How can a small protein grip a surface where greasy side chains lie among charged groups and exposed backbone? That is the problem at this site on a thiamine-binding protein domain-containing protein, approached here by a 63-residue minibinder through its first and third helices. All structures and effects on binding described here are computed, not measured.

Target sequence: MKASIALQVLPLVQGIDRIAVIDQVIAYLQTQEVTMVVTPFETVLEGEFDELMRILKEALEVAGQEADNVFANVKINVGEILSIDEKLEKYTETTH

Starting binder: SNYEERDEFYKMALIRSIYDLLYVIDPKLAEYYYPIMQKMTIDELVEFFIKVMDAHNEFIASQ

Backbone model:
């Protein structure tokens, strides 16, 4: 089953360490063979639902290794969905 | 700097997440704290978030 998720990781830590935790999560996600868009607010992933759930779990485990309290906002869209490129196509002048 | 821009987005995300938890408890609390949170530091918001999560979870358990 195809899925898209938007993940926003909020490490509840003091000082500059929160940015370092977020960067380690992004670095982990970049090792995964899935379609990804990193934004200032969230990271959007696209792929098979079961694979995305595994990646989500592991991403939060990475954050949890670096911070003892992590909040995450997650949006999930599953089934017959538009791809990231199809969702963006009507707002760009590109051919896809 | 790049850290300052990311801190601004992080602060916005904290405020939005805290606001949403407060809104579940009582919309009047969310509206009361919104302008106060804008004036808080990120470190203060992190501590406040932990307290709000506890209050939210207690509210949910009492329903």
């Amino acid at each position: 089953m195809k899925a898209s998720i938007a993940l926003q990781v909020l490490p509840l830590v003091q000082g500059i360490d929160r940015i370092a935790v977020i960067d380690q999560v992004i670095a982990y996600l970049q090792t995964q063979e899935v379609t990804m868009v990193v934004t200032p607010f969230e990271t959007v992933l696209e792929g098979e639902f079961d694979e995305l759930m595994r990646i989500l779990k592991e991403a939060l485990e990475v954050a949890g290794q670096e911070a003892d309290n992590v909040f995450a906002n997650v949006k999930i869209n599953v089934g017959e969905i538009l791809s990231i490129d199809e969702k963006l196509e009507k707002y760009t002048e590109t051919t896809h | 700097s790049n850290y300052e821009e990311r801190d601004e987005f992080y602060k916005m995300a904290l405020i939005r997440s805290i606001y949403d938890l407060l809104y579940v408890i009582d919309p009047k609390l969310a509206e009361y704290y919104y302008p106060i949170m804008q004036k808080m530091t990120i470190d203060e918001l992190v501590e406040f978030f932990i307290k709000v999560m506890d209050a939210h979870n207690e509210f949910i358990a009492s329903q």

Each variant is made from, and compared with, the current lead, initially the starting binder. Residues belong to the binder unless marked as the target's.

Problem: What does F49→Y do in helix 3?

Solution: It is predicted to weaken binding. F49 rests against target L12 and F71, where an added hydroxyl may be unwelcome, but the tyrosine cannot be placed reliably, so that explanation is tentative.

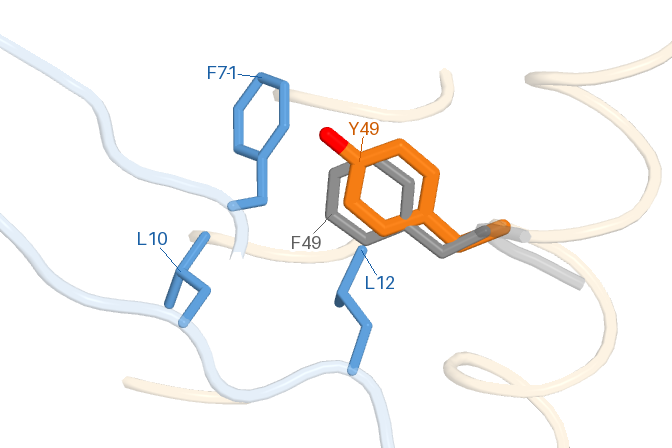
F49→Y near target L10, L12 and F71, with the old side chain gray, the new one orange and target residues blue. The close-ups each come from a single predicted structure, whose polar contacts are dashed; the discussion ignores those that don't recur across predictions.

Problem: How does D43→N, in helix 3, fare?

Solution: Predicted affinity is about the same, and D43 stays. Asparagine keeps the contacts with target Q14, loses a hydrogen bond to the target's G15 backbone, and replaces the salt bridge to target R18 with a hydrogen bond, which may compensate.

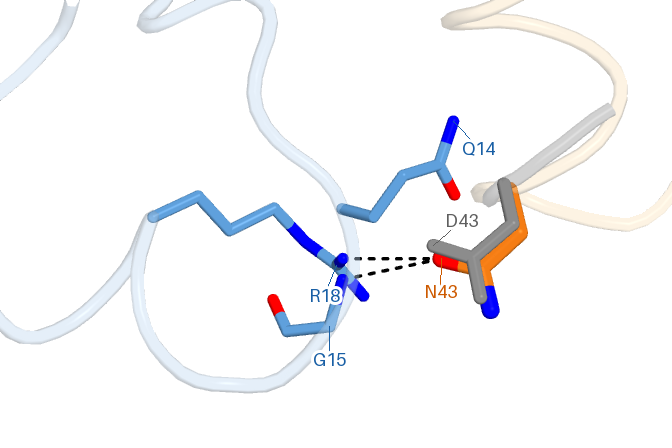
D43→N beside target Q14, G15 and R18.

Problem: What about its neighbor, with I42→T?

Solution: The modelled interface improves greatly, and this variant becomes the current lead. Both side chains lie against target R18, so the contacts do not explain the gain. A smaller, polar residue may suit that charged neighborhood better.

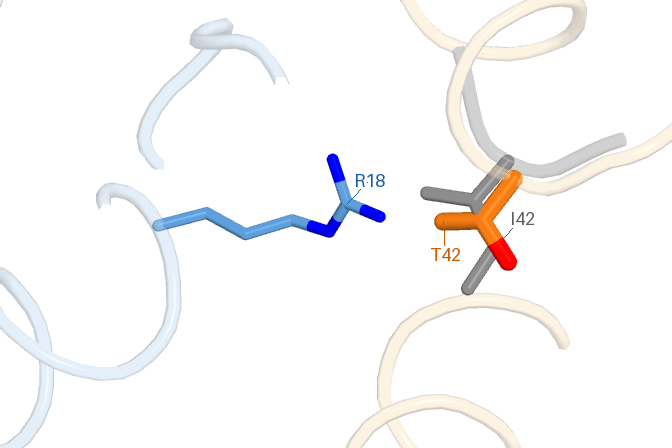
I42→T beside target R18.

Problem: Farther along helix 3, what follows from M53→I?

Solution: Predicted affinity is higher, and the change is kept. Methionine touches target L12 and F71, isoleucine only the latter. Perhaps the stiffer, branched side chain gives up less freedom on binding.

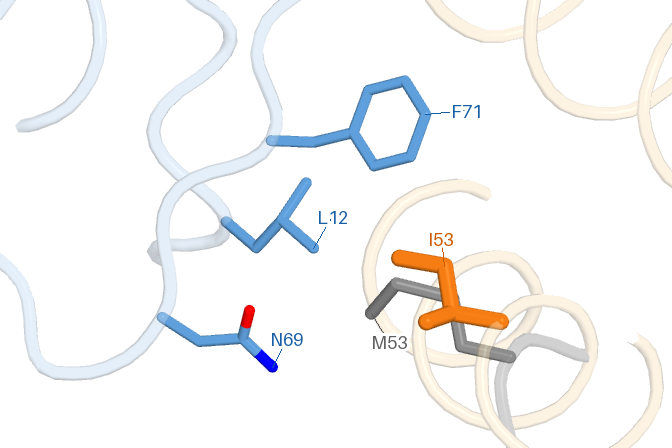
M53→I with target L12, N69 and F71.

Problem: What happens with D7→E + L14→A + D54→K?

Solution: The trio is predicted to strengthen binding and is carried forward. In helix 1, the longer E7 keeps the salt bridge to target R18 and also lies against it. Position 14 only grazes the target, position 54 makes no lasting contact, and F49 gains target L10. E7 is a plausible contributor, but is not tested alone.

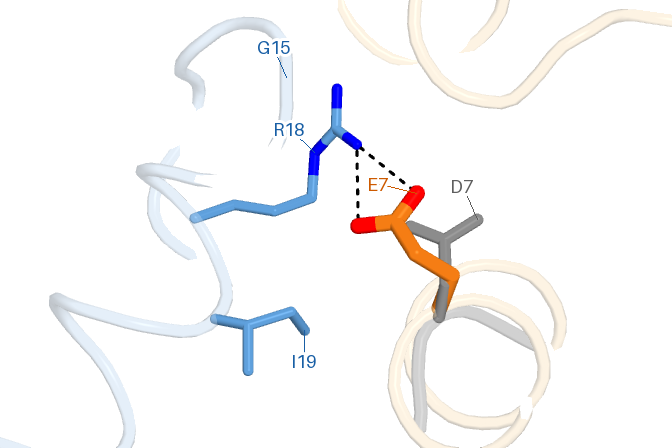
D7→E with target G15, R18 and I19.

Problem: How does helix 1 take R6→V + E7→P + M12→V?

Solution: The modelled interface deteriorates. The salt bridges from R6 to target D23 and from E7 to target R18 disappear, while V12 still meets target F41. Proline may also strain the helix, though these effects cannot be separated.

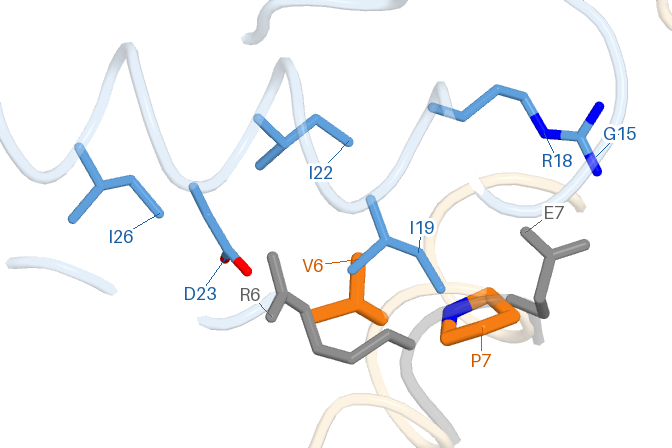
R6→V + E7→P facing target G15, R18, I19, I22, D23 and I26.

Problem: What if K54→D restores the starting residue?

Solution: Predicted affinity holds level, and K54 remains. Neither residue steadily touches the target, which suggests that the earlier trio's gain comes from E7, A14 or both.

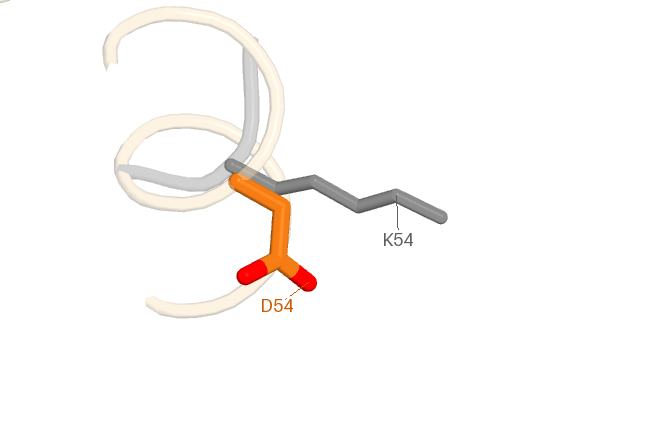
K54→D, with no target residue close enough to draw.

Problem: Near the start of helix 1, what does Y3→L do?

Solution: The modelled interface is about as good, so Y3 stays. Leucine covers target I16 and I19 as tyrosine does, so the ring appears dispensable.

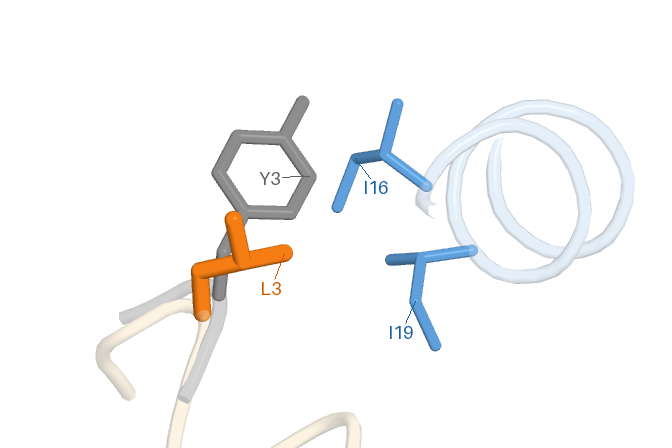
Y3→L beside target I16 and I19.

Problem: And Y3→R?

Solution: Predicted binding is essentially unchanged, and the current lead stands. Arginine keeps target I19 and trades target I16 for a salt bridge to target D17. Losses elsewhere, including E7's bridge to target R18, may offset the new pairing.

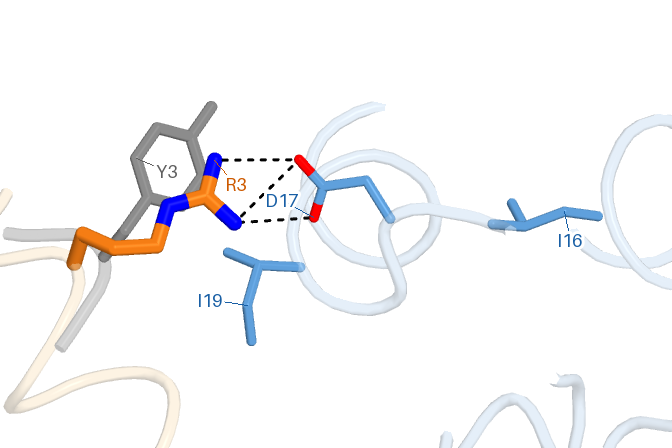
Y3→R with target I16, D17 and I19.

Problem: What comes of F9→E + A13→K + V46→M?

Solution: Predicted affinity is far lower. In helix 1, F9 lies on target P40 and F41, whereas E9 merely brushes the proline. K13 leaves target L10 for target Q8, F41 and the P40 backbone, and in helix 3, M46 exchanges target V13 for target R18. Putting charges at nonpolar contacts is a likely cost, although no single change can be blamed.

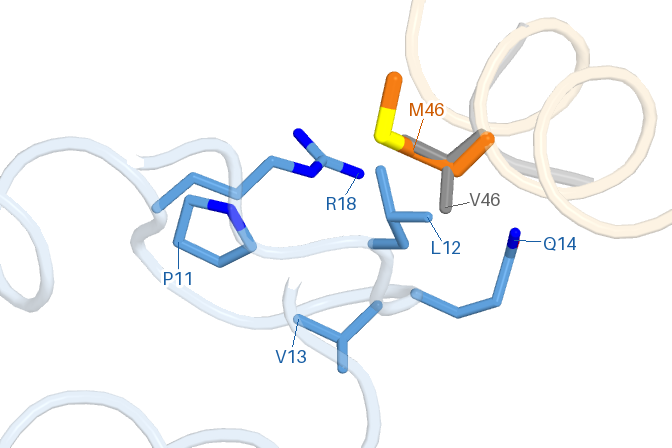
V46→M among target P11, L12, V13, Q14 and R18.

Problem: Where does Y3→R + T42→D + E47→K lead?

Solution: The modelled interface deteriorates sharply. R3 again pairs with target D17 and K47 settles against target Q14, but D42 scarcely reaches target R18, and E7 loses its bridge to that arginine. Since Y3→R alone is neutral, suspicion falls on the two helix 3 changes or on the combination.

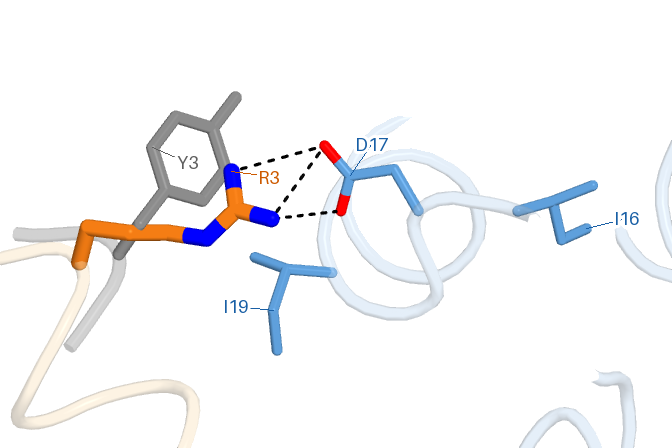
Y3→R near target I16, D17 and I19.

Problem: What is the effect of R6→M + T41→S + V46→D?

Solution: The set is predicted to weaken binding greatly. M6 cannot form the salt bridge to target D23, and loop position 41 has no stable contact either way. D46 gives up target L12 and V13 to pair with target R18, while D43 loses some of its hold on target Q14 and G15. The new ion pair apparently cannot repay these losses.

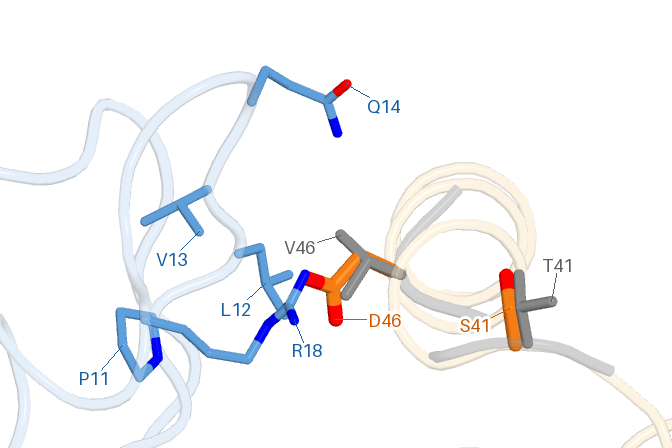
V46→D + T41→S with target P11, L12, V13, Q14 and R18.

Problem: What does V46→E do by itself?

Solution: Predicted affinity is much lower. Glutamate still touches target L12 and V13 and adds a salt bridge to target R18, but D43's backbone hydrogen bond to target Q14 and Y10's contact with target I22 vanish. Stripping water from a carboxylate in this nonpolar spot probably costs more than the bridge returns.

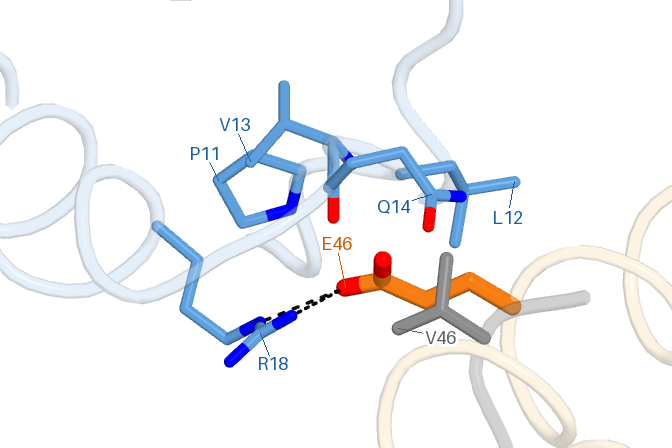
V46→E among target P11, L12, V13, Q14 and R18.

Problem: How does F9→V + S17→L + F49→V compare?

Solution: The modelled interface deteriorates badly. V9 loses target P40, V49 loses target L10 and F71, and L17 in helix 1 lacks the hydroxyl that bonds to target N73. The valines probably leave nonpolar surface uncovered, though each change's share is unknown.

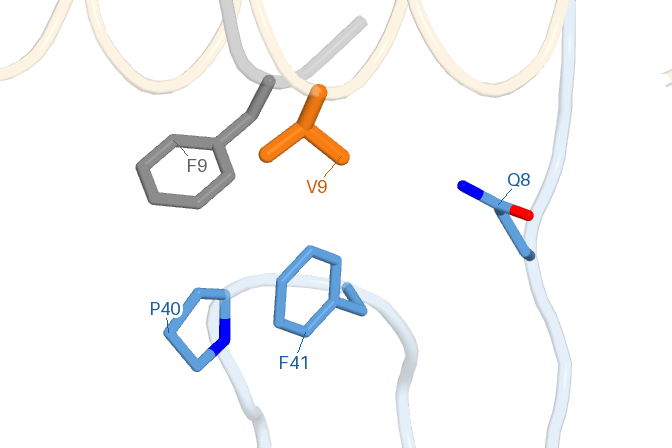
F9→V beside target Q8, P40 and F41.

Problem: What should we expect from Y3→W + R6→I + A13→L?

Solution: Together they are predicted to weaken binding. W3 adds target A20 and L13 adds target Q8 and F41, but I6 forfeits the salt bridge to target D23. Touching more surface need not mean fitting it better.

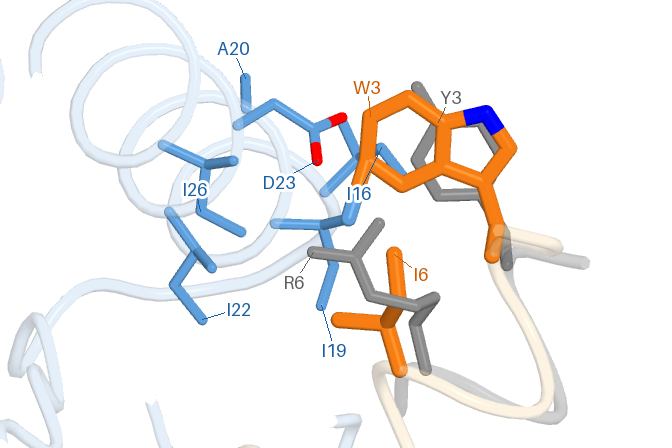
Y3→W + R6→I facing target I16, I19, A20, I22, D23 and I26.

Problem: And R6→I alone?

Solution: Predicted affinity is lower. Isoleucine retains target I19 but cannot pair with target D23, and M12 slips off target F41. Every variant lacking R6 fares worse, consistent with a useful salt bridge.

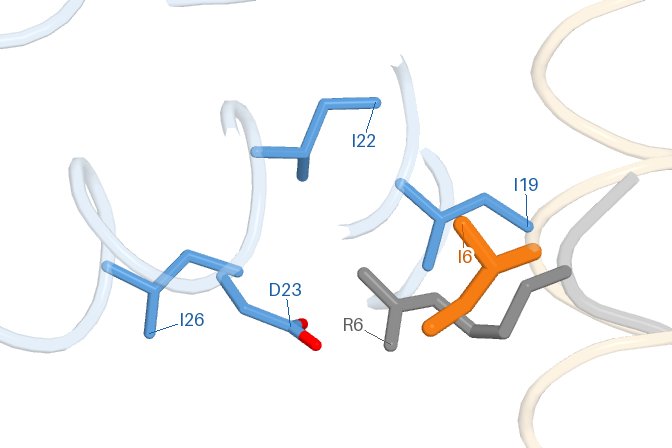
R6→I with target I19, I22, D23 and I26.

Problem: How does the interface respond to F9→W?

Solution: Predicted affinity hardly moves, and F9 is retained. Tryptophan covers the same target P40 and F41, while E47 gains a hydrogen bond to target Q14. Either aromatic side chain seems to suit this patch.

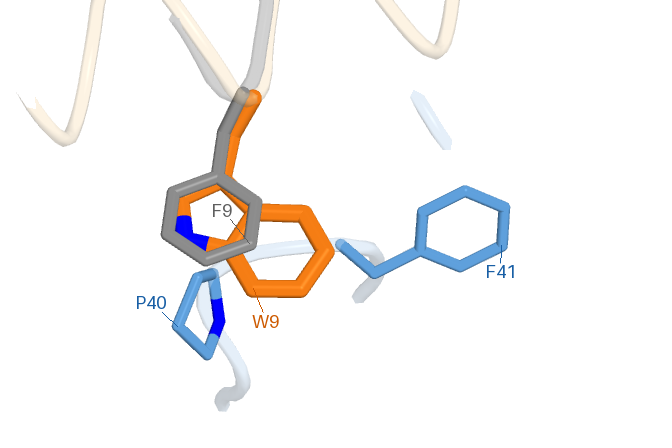
F9→W beside target P40 and F41.

Problem: What results from L21→Y + T42→E + E47→S?

Solution: This variant is predicted to weaken binding substantially. Y21 in helix 1 keeps target F71, and S47 hydrogen-bonds to target Q14. E42 forms a salt bridge with target R18, but E7 loses its own, and D43 loses its bond to the target's G15 backbone. The acids may compete for one arginine, though the changes are not tested separately.

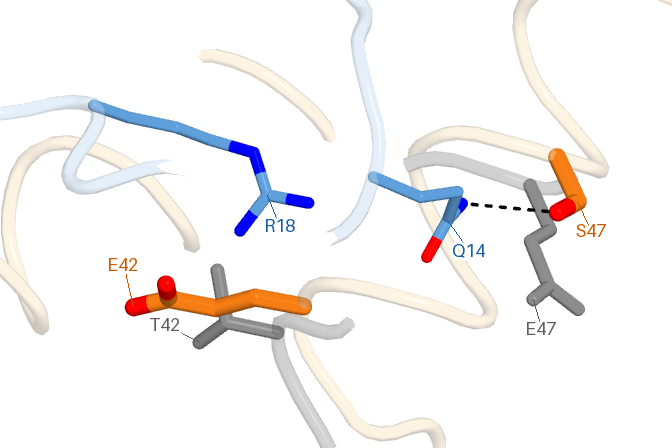
T42→E + E47→S with target Q14 and R18.

The best design overall carries D7→E + L14→A + I42→T + M53→I + D54→K. Its interface is modelled with confidence, and its predicted affinity is far higher than the starting binder's.

Final binder: SNYEEREEFYKMAAIRSIYDLLYVIDPKLAEYYYPIMQKMTTDELVEFFIKVIKAHNEFIASQ

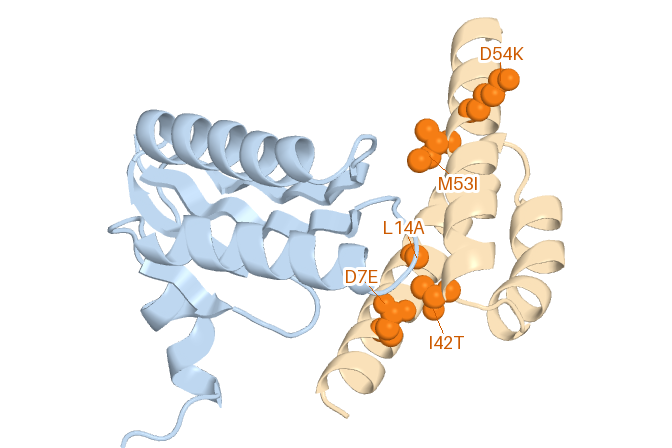
The final complex, with the target pale blue, the binder pale orange and side chains that differ from the start as orange spheres.

What, then, does this target want? The predictions favor a nonpolar center: an aromatic residue at 9 against target P40 and F41, valine at 46 against target L12 and V13, and phenylalanine at 49 and isoleucine at 53 against target F71. Y10, never varied, spans target L10, R18 and I22 and bonds to the target's P11 backbone.

Around that center they favor polar partners: arginine at 6 for target D23, and threonine at 42 beside target R18, which pairs with E7 and D43. S17 supplies a hydrogen bond to target N73, though it is never changed alone. Position 43 accepts asparagine, and positions 3 and 54 tolerate the alternatives tried.

The predictions disfavor an acid at 46, tyrosine at 49 and the loss of R6. On the weaker evidence of combined changes, they also disfavor acids at 42 and small or charged replacements for the interface phenylalanines. An extra salt bridge appears to be no bargain here when it disturbs contacts already in place.